# Fitting a Minibinder to a STAS Domain

Our starting design was a minibinder of 63 residues, with two helices lying against a helical face of its target, a STAS domain-containing protein from Gammaproteobacteria.

Here is the target: MTDTITIDCGQRLSIDQAEALFSEAEKSVHHGGEITLDASAVQFCDTAGLQLLLSLQITLEKTGHRIHWHSLSDAVRETAGYLGLSRALHITDNTEH

And here is the starting binder: NNSALLSGKEAEELFREKFKIIREALKIAKEYAKKRGLKGEERERAIVREFLKLVREGWGKVA

A model of the two together, with the target as the first chain:
Amino acid sequence: MTDTITIDCGQRLSIDQAEALFSEAEKSVHHGGEITLDASAVQFCDTAGLQLLLSLQITLEKTGHRIHWHSLSDAVRETAGYLGLSRALHITDNTEH
Amino acid sequence: NNSALLSGKEAEELFREKFKIIREALKIAKEYAKKRGLKGEERERAIVREFLKLVREGWGKVA
């Protein structure tokens, strides 16, 4: 592969909108490459959306990989913080700088 | 290589199973809150709490 595959998280990380993200991530997991997420456009995210991201992270760890963040929105940062998932998802306030 | 690393196919199957659990847990959690007649913030908190409980339980059985 040329570079890390970058997947656009879209504008909403909720279970009804996450089917497209799941489908892209599933293909990338099968292929075995590194996965980078672009969450800069995410305006809304809920607990189910974050659990999808956590399931992806857990799965990638079993292949020796992890989620990498191209960019993040405040919505994702705040919700991950509220749920205590920031470290597990490799989300920090300033690391993406 | 780390012992127990999954192939891409094994990882895809695991990811699919974990996502299936998320979908089922959300469905059950929403039904739970609906049956209790909850609304507004109470409904959202009940859905989140039940959902996370069900996901934790289901994922614990998958590996």
């Amino acid at each position: 592969m040329t570079d890390t595959i970058t997947i656009d998280c879209g504008q909403r990380l909720s279970i009804d909108q996450a089917e497209a993200l799941f489908s892209e991530a599933e293909k990338s997991v099968h292929h075995g490459g590194e996965i980078t997420l672009d969450a800069s456009a995410v305006q809304f995210c809920d607990t189910a959306g974050l659990q999808l991201l956590l399931s992806l992270q857990i799965t990638l760890e079993k292949t020796g990989h992890r989620i990498h963040w191209h960019s993040l929105s405040d919505a994702v940062r705040e919700t991950a913080g509220y749920l205590g998932l920031s470290r597990a998802l490799h989300i920090t306030d300033n690391t993406e700088h | 290589n780390n012992s127990a690393l999954l192939s891409g196919k094994e990882a895809e199957e695991l990811f699919r199973e974990k996502f299936k659990i998320i979908r089922e847990a959300l469905k059950i959690a929403k039904e739970y809150a609906k049956k209790r007649g909850l609304k507004g913030e109470e409904r959202e908190r009940a859905i989140v709490r039940e959902f996370l409980k069900l996901v934790r339980e289901g994922w614990g059985k998958v590996a």

From the binder's first helix, Phe15 and Phe19 rested against a patch around target Phe22 and Leu52, while Arg16 and Arg23 formed salt bridges with target Glu26 and Glu19. From its second helix, Phe51, Leu52 and Trp59 lay along the target stretch from Thr47 to Ile58.

Bear in mind that every structure and effect I describe was computed, and none was measured in an experiment.

## 1. Phe15Val

We begin in the binder's first helix with Phe15Val, which the model judged far less likely to bind than the starting design. The phenylalanine had touched target Phe22, Ala25, Glu26, Leu52, Ser55, Leu56 and Thr59. With valine, the binder could not be placed reliably, perhaps because so short a side chain could not span this largely nonpolar patch.

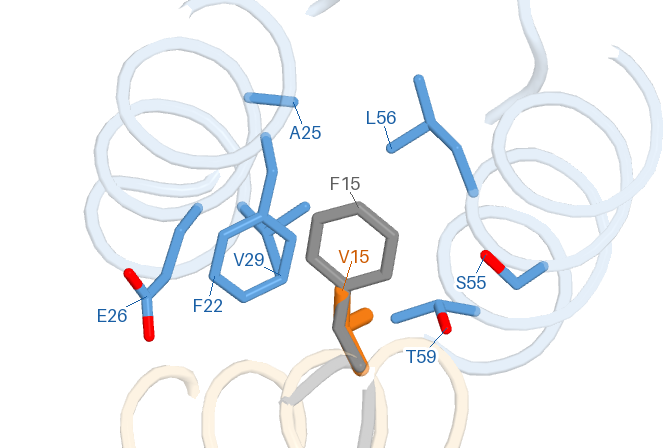
Phe15Val overlaid on the earlier pose, with the old side chain gray, the new one orange, and target residues including Phe22, Leu56 and Thr59 blue. Here and below, any dashes link polar atoms that lie close in one sampled model; the description keeps to bonds found in a majority of the models.

## 2. Gly8Leu

Gly8Leu, early in the same helix, also made binding far less likely in the model. Glycine had only grazed target Val29 and His30, and leucine left no dependable arrangement to inspect. Its bulk may have been too much for that spot.

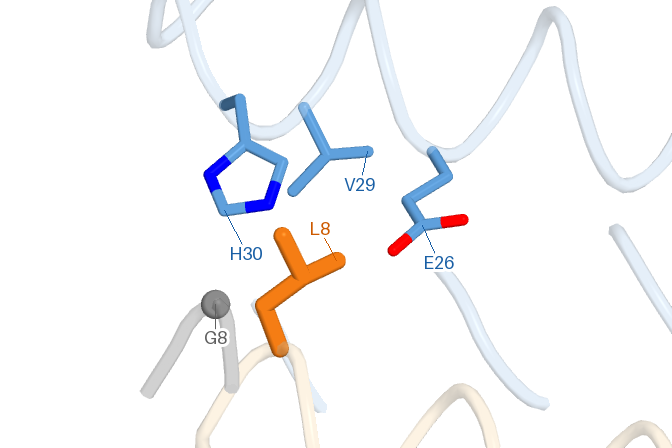
Gly8Leu beside target Glu26, Val29 and His30.

## 3. Glu12Ser

With Glu12Ser, also in the first helix, the design became more likely to bind, by the model. The glutamate had hydrogen-bonded to target His30, but it also sat against target Glu26, putting like charges together. Serine gave up that bond while still touching His30, and binder Lys9 now met the histidine too. Relief of the repulsion plausibly outweighed the lost bond, and this became the best design so far.

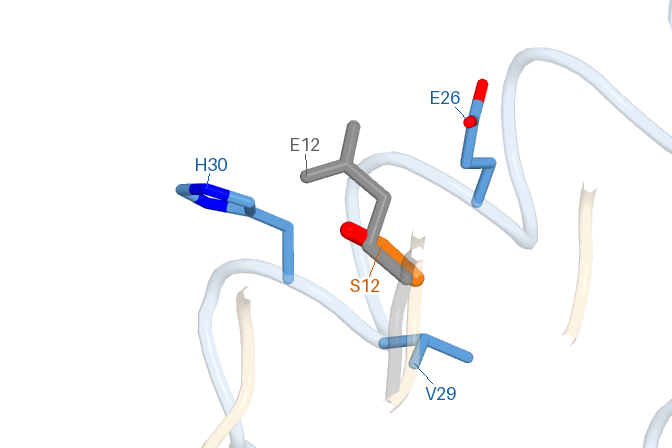
Glu12Ser with target Glu26, Val29 and His30.

## 4. Lys18Met

Adding Lys18Met in the first helix raised the modelled likelihood of binding again. Lysine had rested on target Ser55, whereas methionine reached both Ser55 and Ile58. A long, flexible, uncharged side chain probably made a better neighbour for the isoleucine. The best design so far now carried Ser12 and Met18.

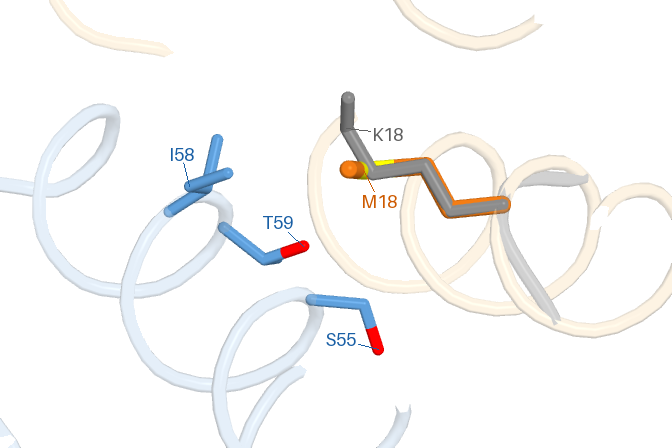
Lys18Met near target Ser55, Ile58 and Thr59.

## 5. Met18Thr

At the same position, Met18Thr was predicted to be far less likely to bind than the best design so far. Threonine made a hydrogen bond to target Ser55 but lost touch with Ile58. The bond apparently could not replace the packing, and threonine's branching near the backbone also tends to suit helices poorly. Methionine stayed.

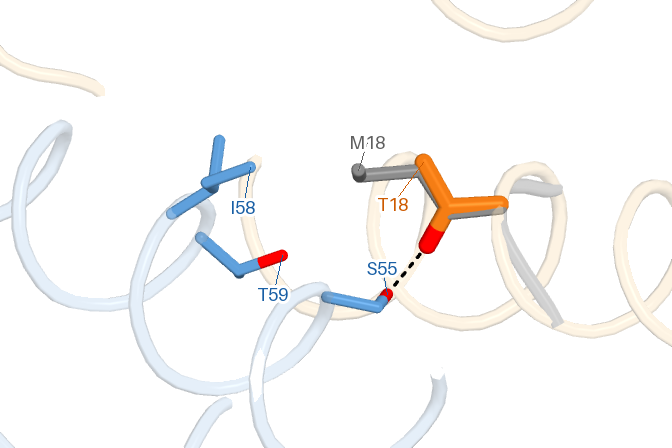
Met18Thr alongside target Ser55, Ile58 and Thr59.

## 6. Phe51Val

Now turn to the binder's second helix, where Phe51Val made predicted binding less likely. The ring had covered target Thr47, Ala48 and Gln51, while valine reached only Thr47. Elsewhere, binder Ile22 picked up target Ala48, but binder Leu52 lost target Gln51 and binder Leu5 lost target Gly64. The smaller side chain seemingly left this surface too bare, and phenylalanine was retained.

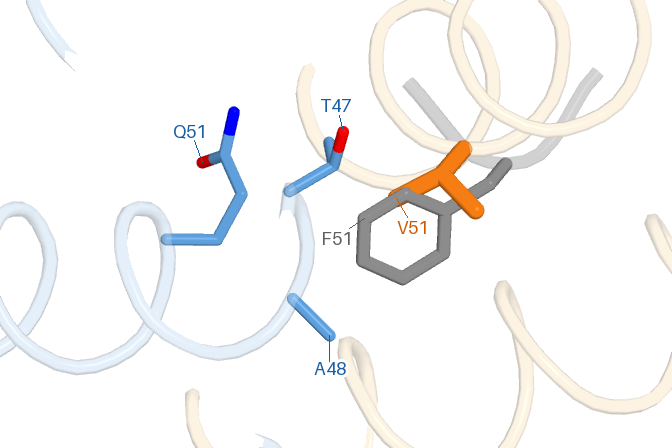
Phe51Val with target Thr47, Ala48 and Gln51.

## 7. Trp59Tyr

Farther along that helix came Trp59Tyr, and the modelled chance of binding fell sharply. Tryptophan had spread over target Gln51, Leu54, Ser55 and Ile58, of which tyrosine kept only Ser55. Binder Val55 gained contact with target Gln51 as binder Leu52 lost it. An aromatic ring alone was evidently not enough, and I suspect the indole's shape mattered for reaching the nonpolar residues.

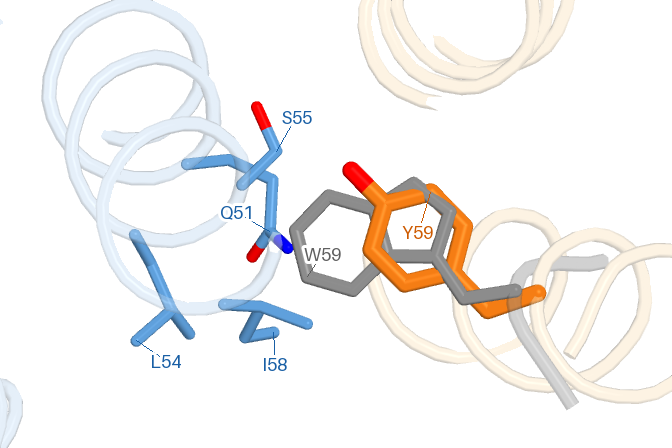
Trp59Tyr facing target Gln51, Leu54, Ser55 and Ile58.

## 8. Leu52Tyr

The model rated Leu52Tyr, another second-helix mutation, less likely to bind. Leucine and tyrosine both lay against target Thr47 and Gln51, so the contacts did not explain the drop. Leucine remained.

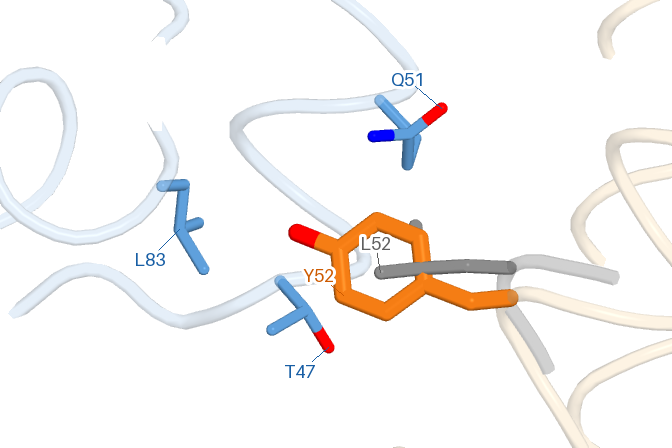
Leu52Tyr near target Thr47, Gln51 and Leu83.

## 9. Gly8Thr

Back in the first helix, Gly8Thr left the predicted likelihood of binding about the same. Where glycine had hardly met the target, threonine leaned on target His30 and hydrogen-bonded to its backbone. So this position accepted a modest polar side chain, though it had not accepted leucine. The added contacts brought no clear benefit, and glycine was kept.

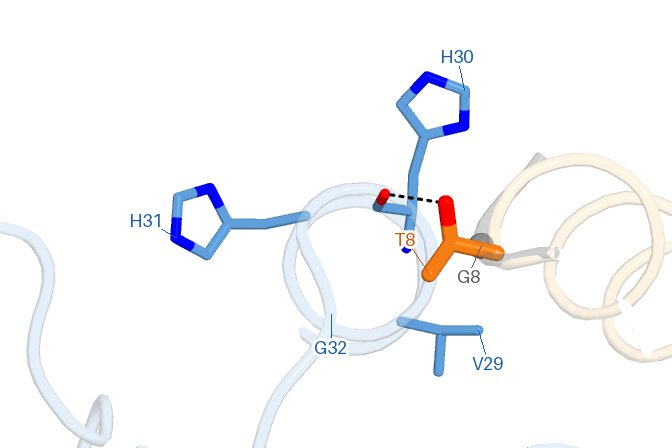
Gly8Thr beside target Val29, His30, His31 and Gly32.

## 10. Phe51Thr

Phe51Thr, in the second helix, gave a design far less likely to bind, according to the model. Like valine, threonine held on to target Thr47 and lost Ala48 and Gln51. Those two side chains are similar in size, so the steeper fall may have reflected the cost of a hydroxyl where a nonpolar ring had been.

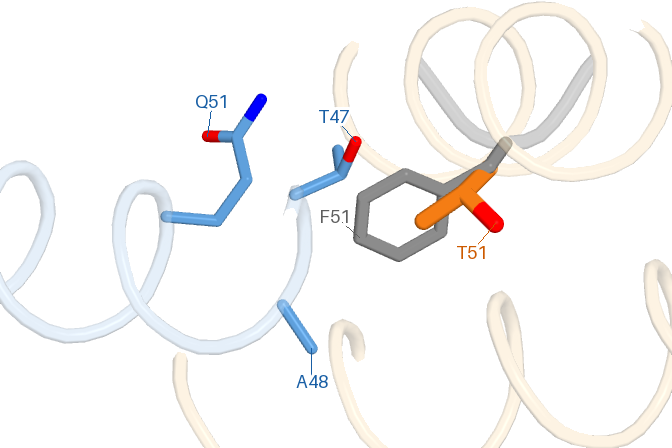
Phe51Thr alongside target Thr47, Ala48 and Gln51.

## 11. Ile47Val

After Ile47Val, binding was computed to be about as likely as before. Neither side chain made lasting contact with the target from this second-helix position, which presumably explains why trimming it mattered so little. The mutation was not carried forward.

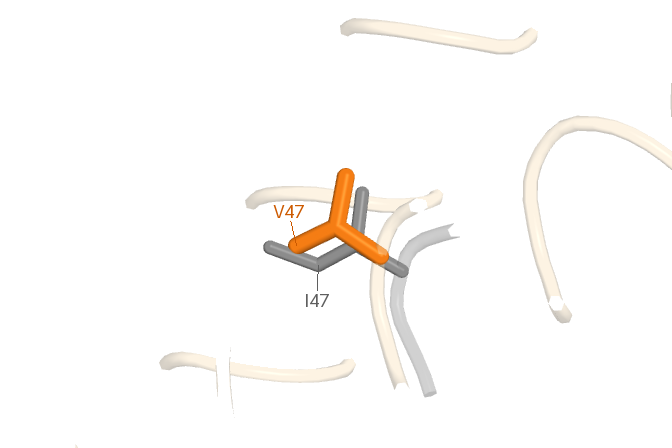
Ile47Val, with no target residue near enough to be drawn.

## 12. Arg16Phe

This step brought Arg16Phe to the first helix, with essentially no change in the modelled chance of binding. Arginine had lain on target Phe22 and formed a salt bridge with Glu26, and phenylalanine preserved only the Phe22 contact. Either the salt bridge contributed little or aromatic packing made up for it. Arginine stayed in place.

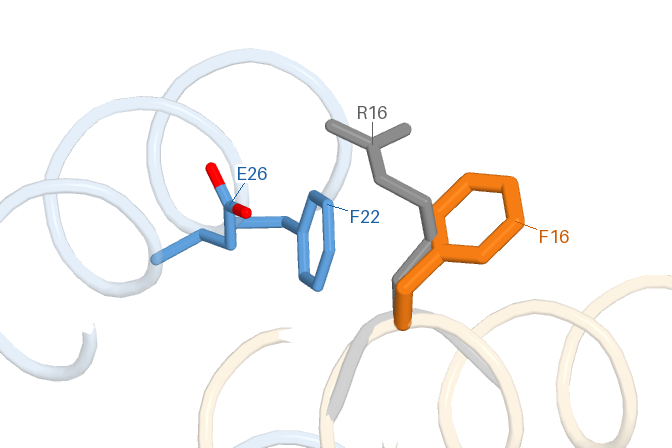
Arg16Phe with target Phe22 and Glu26.

## 13. Trp59Val

By the model, Trp59Val in the second helix was less likely to bind. Valine merely brushed target Ile58, giving up tryptophan's hold on Gln51, Leu54 and Ser55. Lost packing was the likely cost, although the contacts did not explain why valine fared less badly than tyrosine.

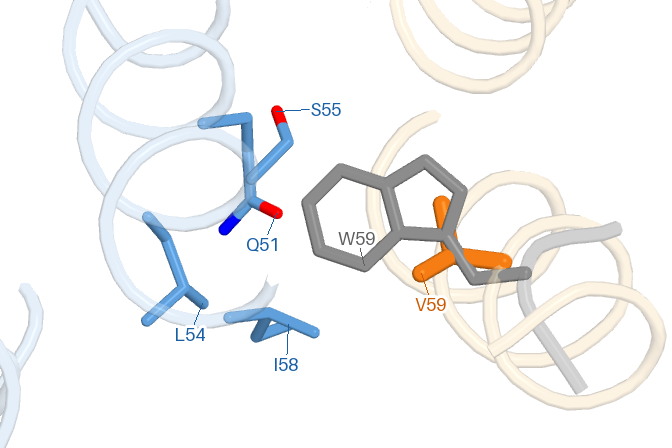
Trp59Val near target Gln51, Leu54, Ser55 and Ile58.

## 14. Trp59Arg

Binding became far less likely in the model when the same position underwent Trp59Arg. No trustworthy placement of the binder emerged, so we can only infer a cause. Arginine removed the indole and would have brought a charge toward the nonpolar target residues Leu54 and Ile58. Tryptophan was kept.

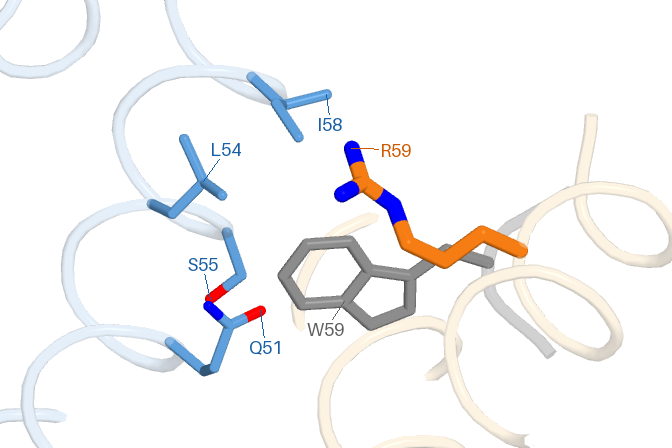
Trp59Arg overlaid on the earlier pose, with target Gln51, Leu54, Ser55 and Ile58.

## 15. Phe15His

In the first helix, Phe15His greatly lowered the predicted likelihood of binding. Histidine still touched target Phe22, Ser55, Leu56 and Thr59, but lost Ala25, Glu26 and Leu52. It hydrogen-bonded to target Ser55, and binder Ser12 gained a hydrogen bond to target Glu26. Taken with the valine result, this suggested that the site needed a large nonpolar side chain, for which new hydrogen bonds were no substitute.

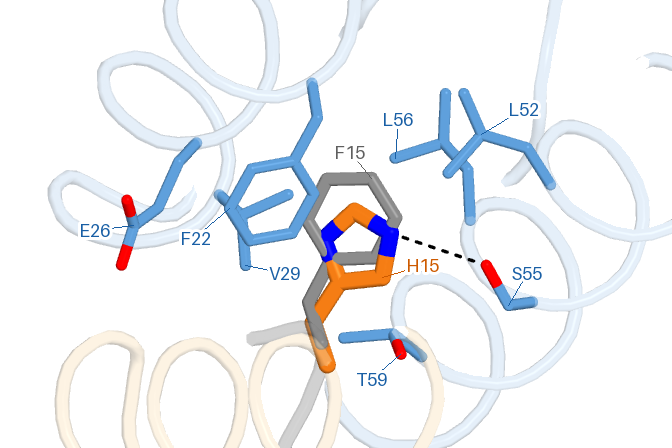
Phe15His among target Phe22, Leu52, Ser55, Leu56 and Thr59.

## 16. Met18Val

Met18Val, a turn along that helix, was modelled as far less likely to bind than the best design so far. Valine touched target Ser55 but missed Ile58. Binder Trp59 also gained a hydrogen bond to target Ser55 while losing Gln51 and Leu54. Since valine and threonine both fared badly, methionine's advantage probably lay in its reach and unbranched shape as well as its nonpolar character.

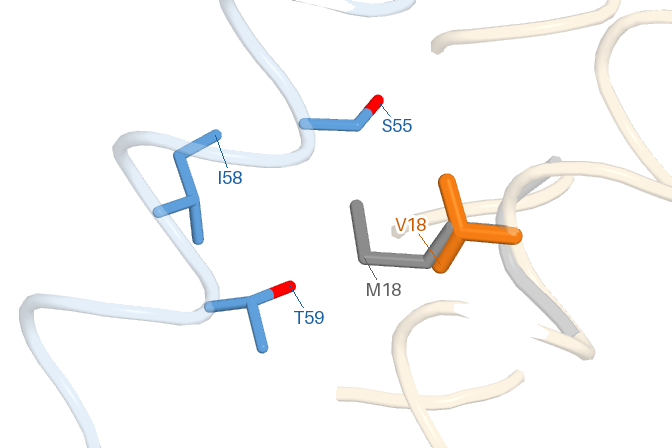
Met18Val beside target Ser55, Ile58 and Thr59.

## What this target wants from a binder

The best design overall carried Glu12Ser and Lys18Met. The model found it far more likely to bind than the starting design and was confident about its interface.

Here is its sequence: NNSALLSGKEASELFREMFKIIREALKIAKEYAKKRGLKGEERERAIVREFLKLVREGWGKVA

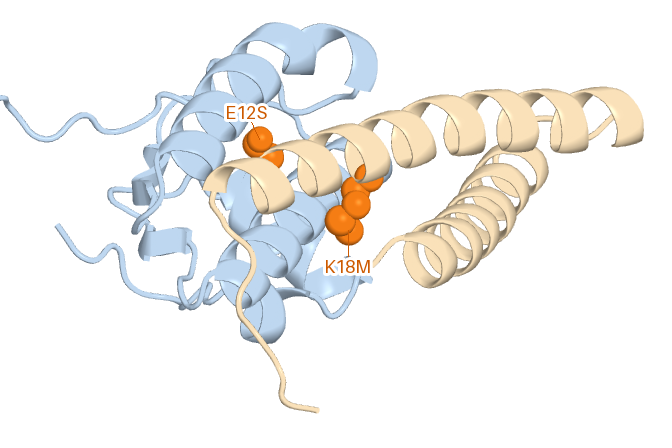
The whole final complex, with the target pale blue, the binder pale orange, and the side chains from Glu12Ser and Lys18Met as orange spheres.

So what should you take away? The predictions favored an interface carried by large aromatic binder residues: Phe15 on the patch around target Phe22 and Leu56, Phe51 over target Thr47, Ala48 and Gln51, and Trp59 across target Leu54 and Ile58. They also favored a long, unbranched, nonpolar side chain at binder position 18, a small neutral one at position 12 near target Glu26, and leucine over tyrosine at position 52. Binder positions 16 and 47 each tolerated the one alternative tried.

The things to avoid, by the model, were leucine's bulk at position 8, a negative charge at position 12, short branched residues at position 18, and smaller or more polar replacements for those aromatic anchors, even when they offered a new hydrogen bond.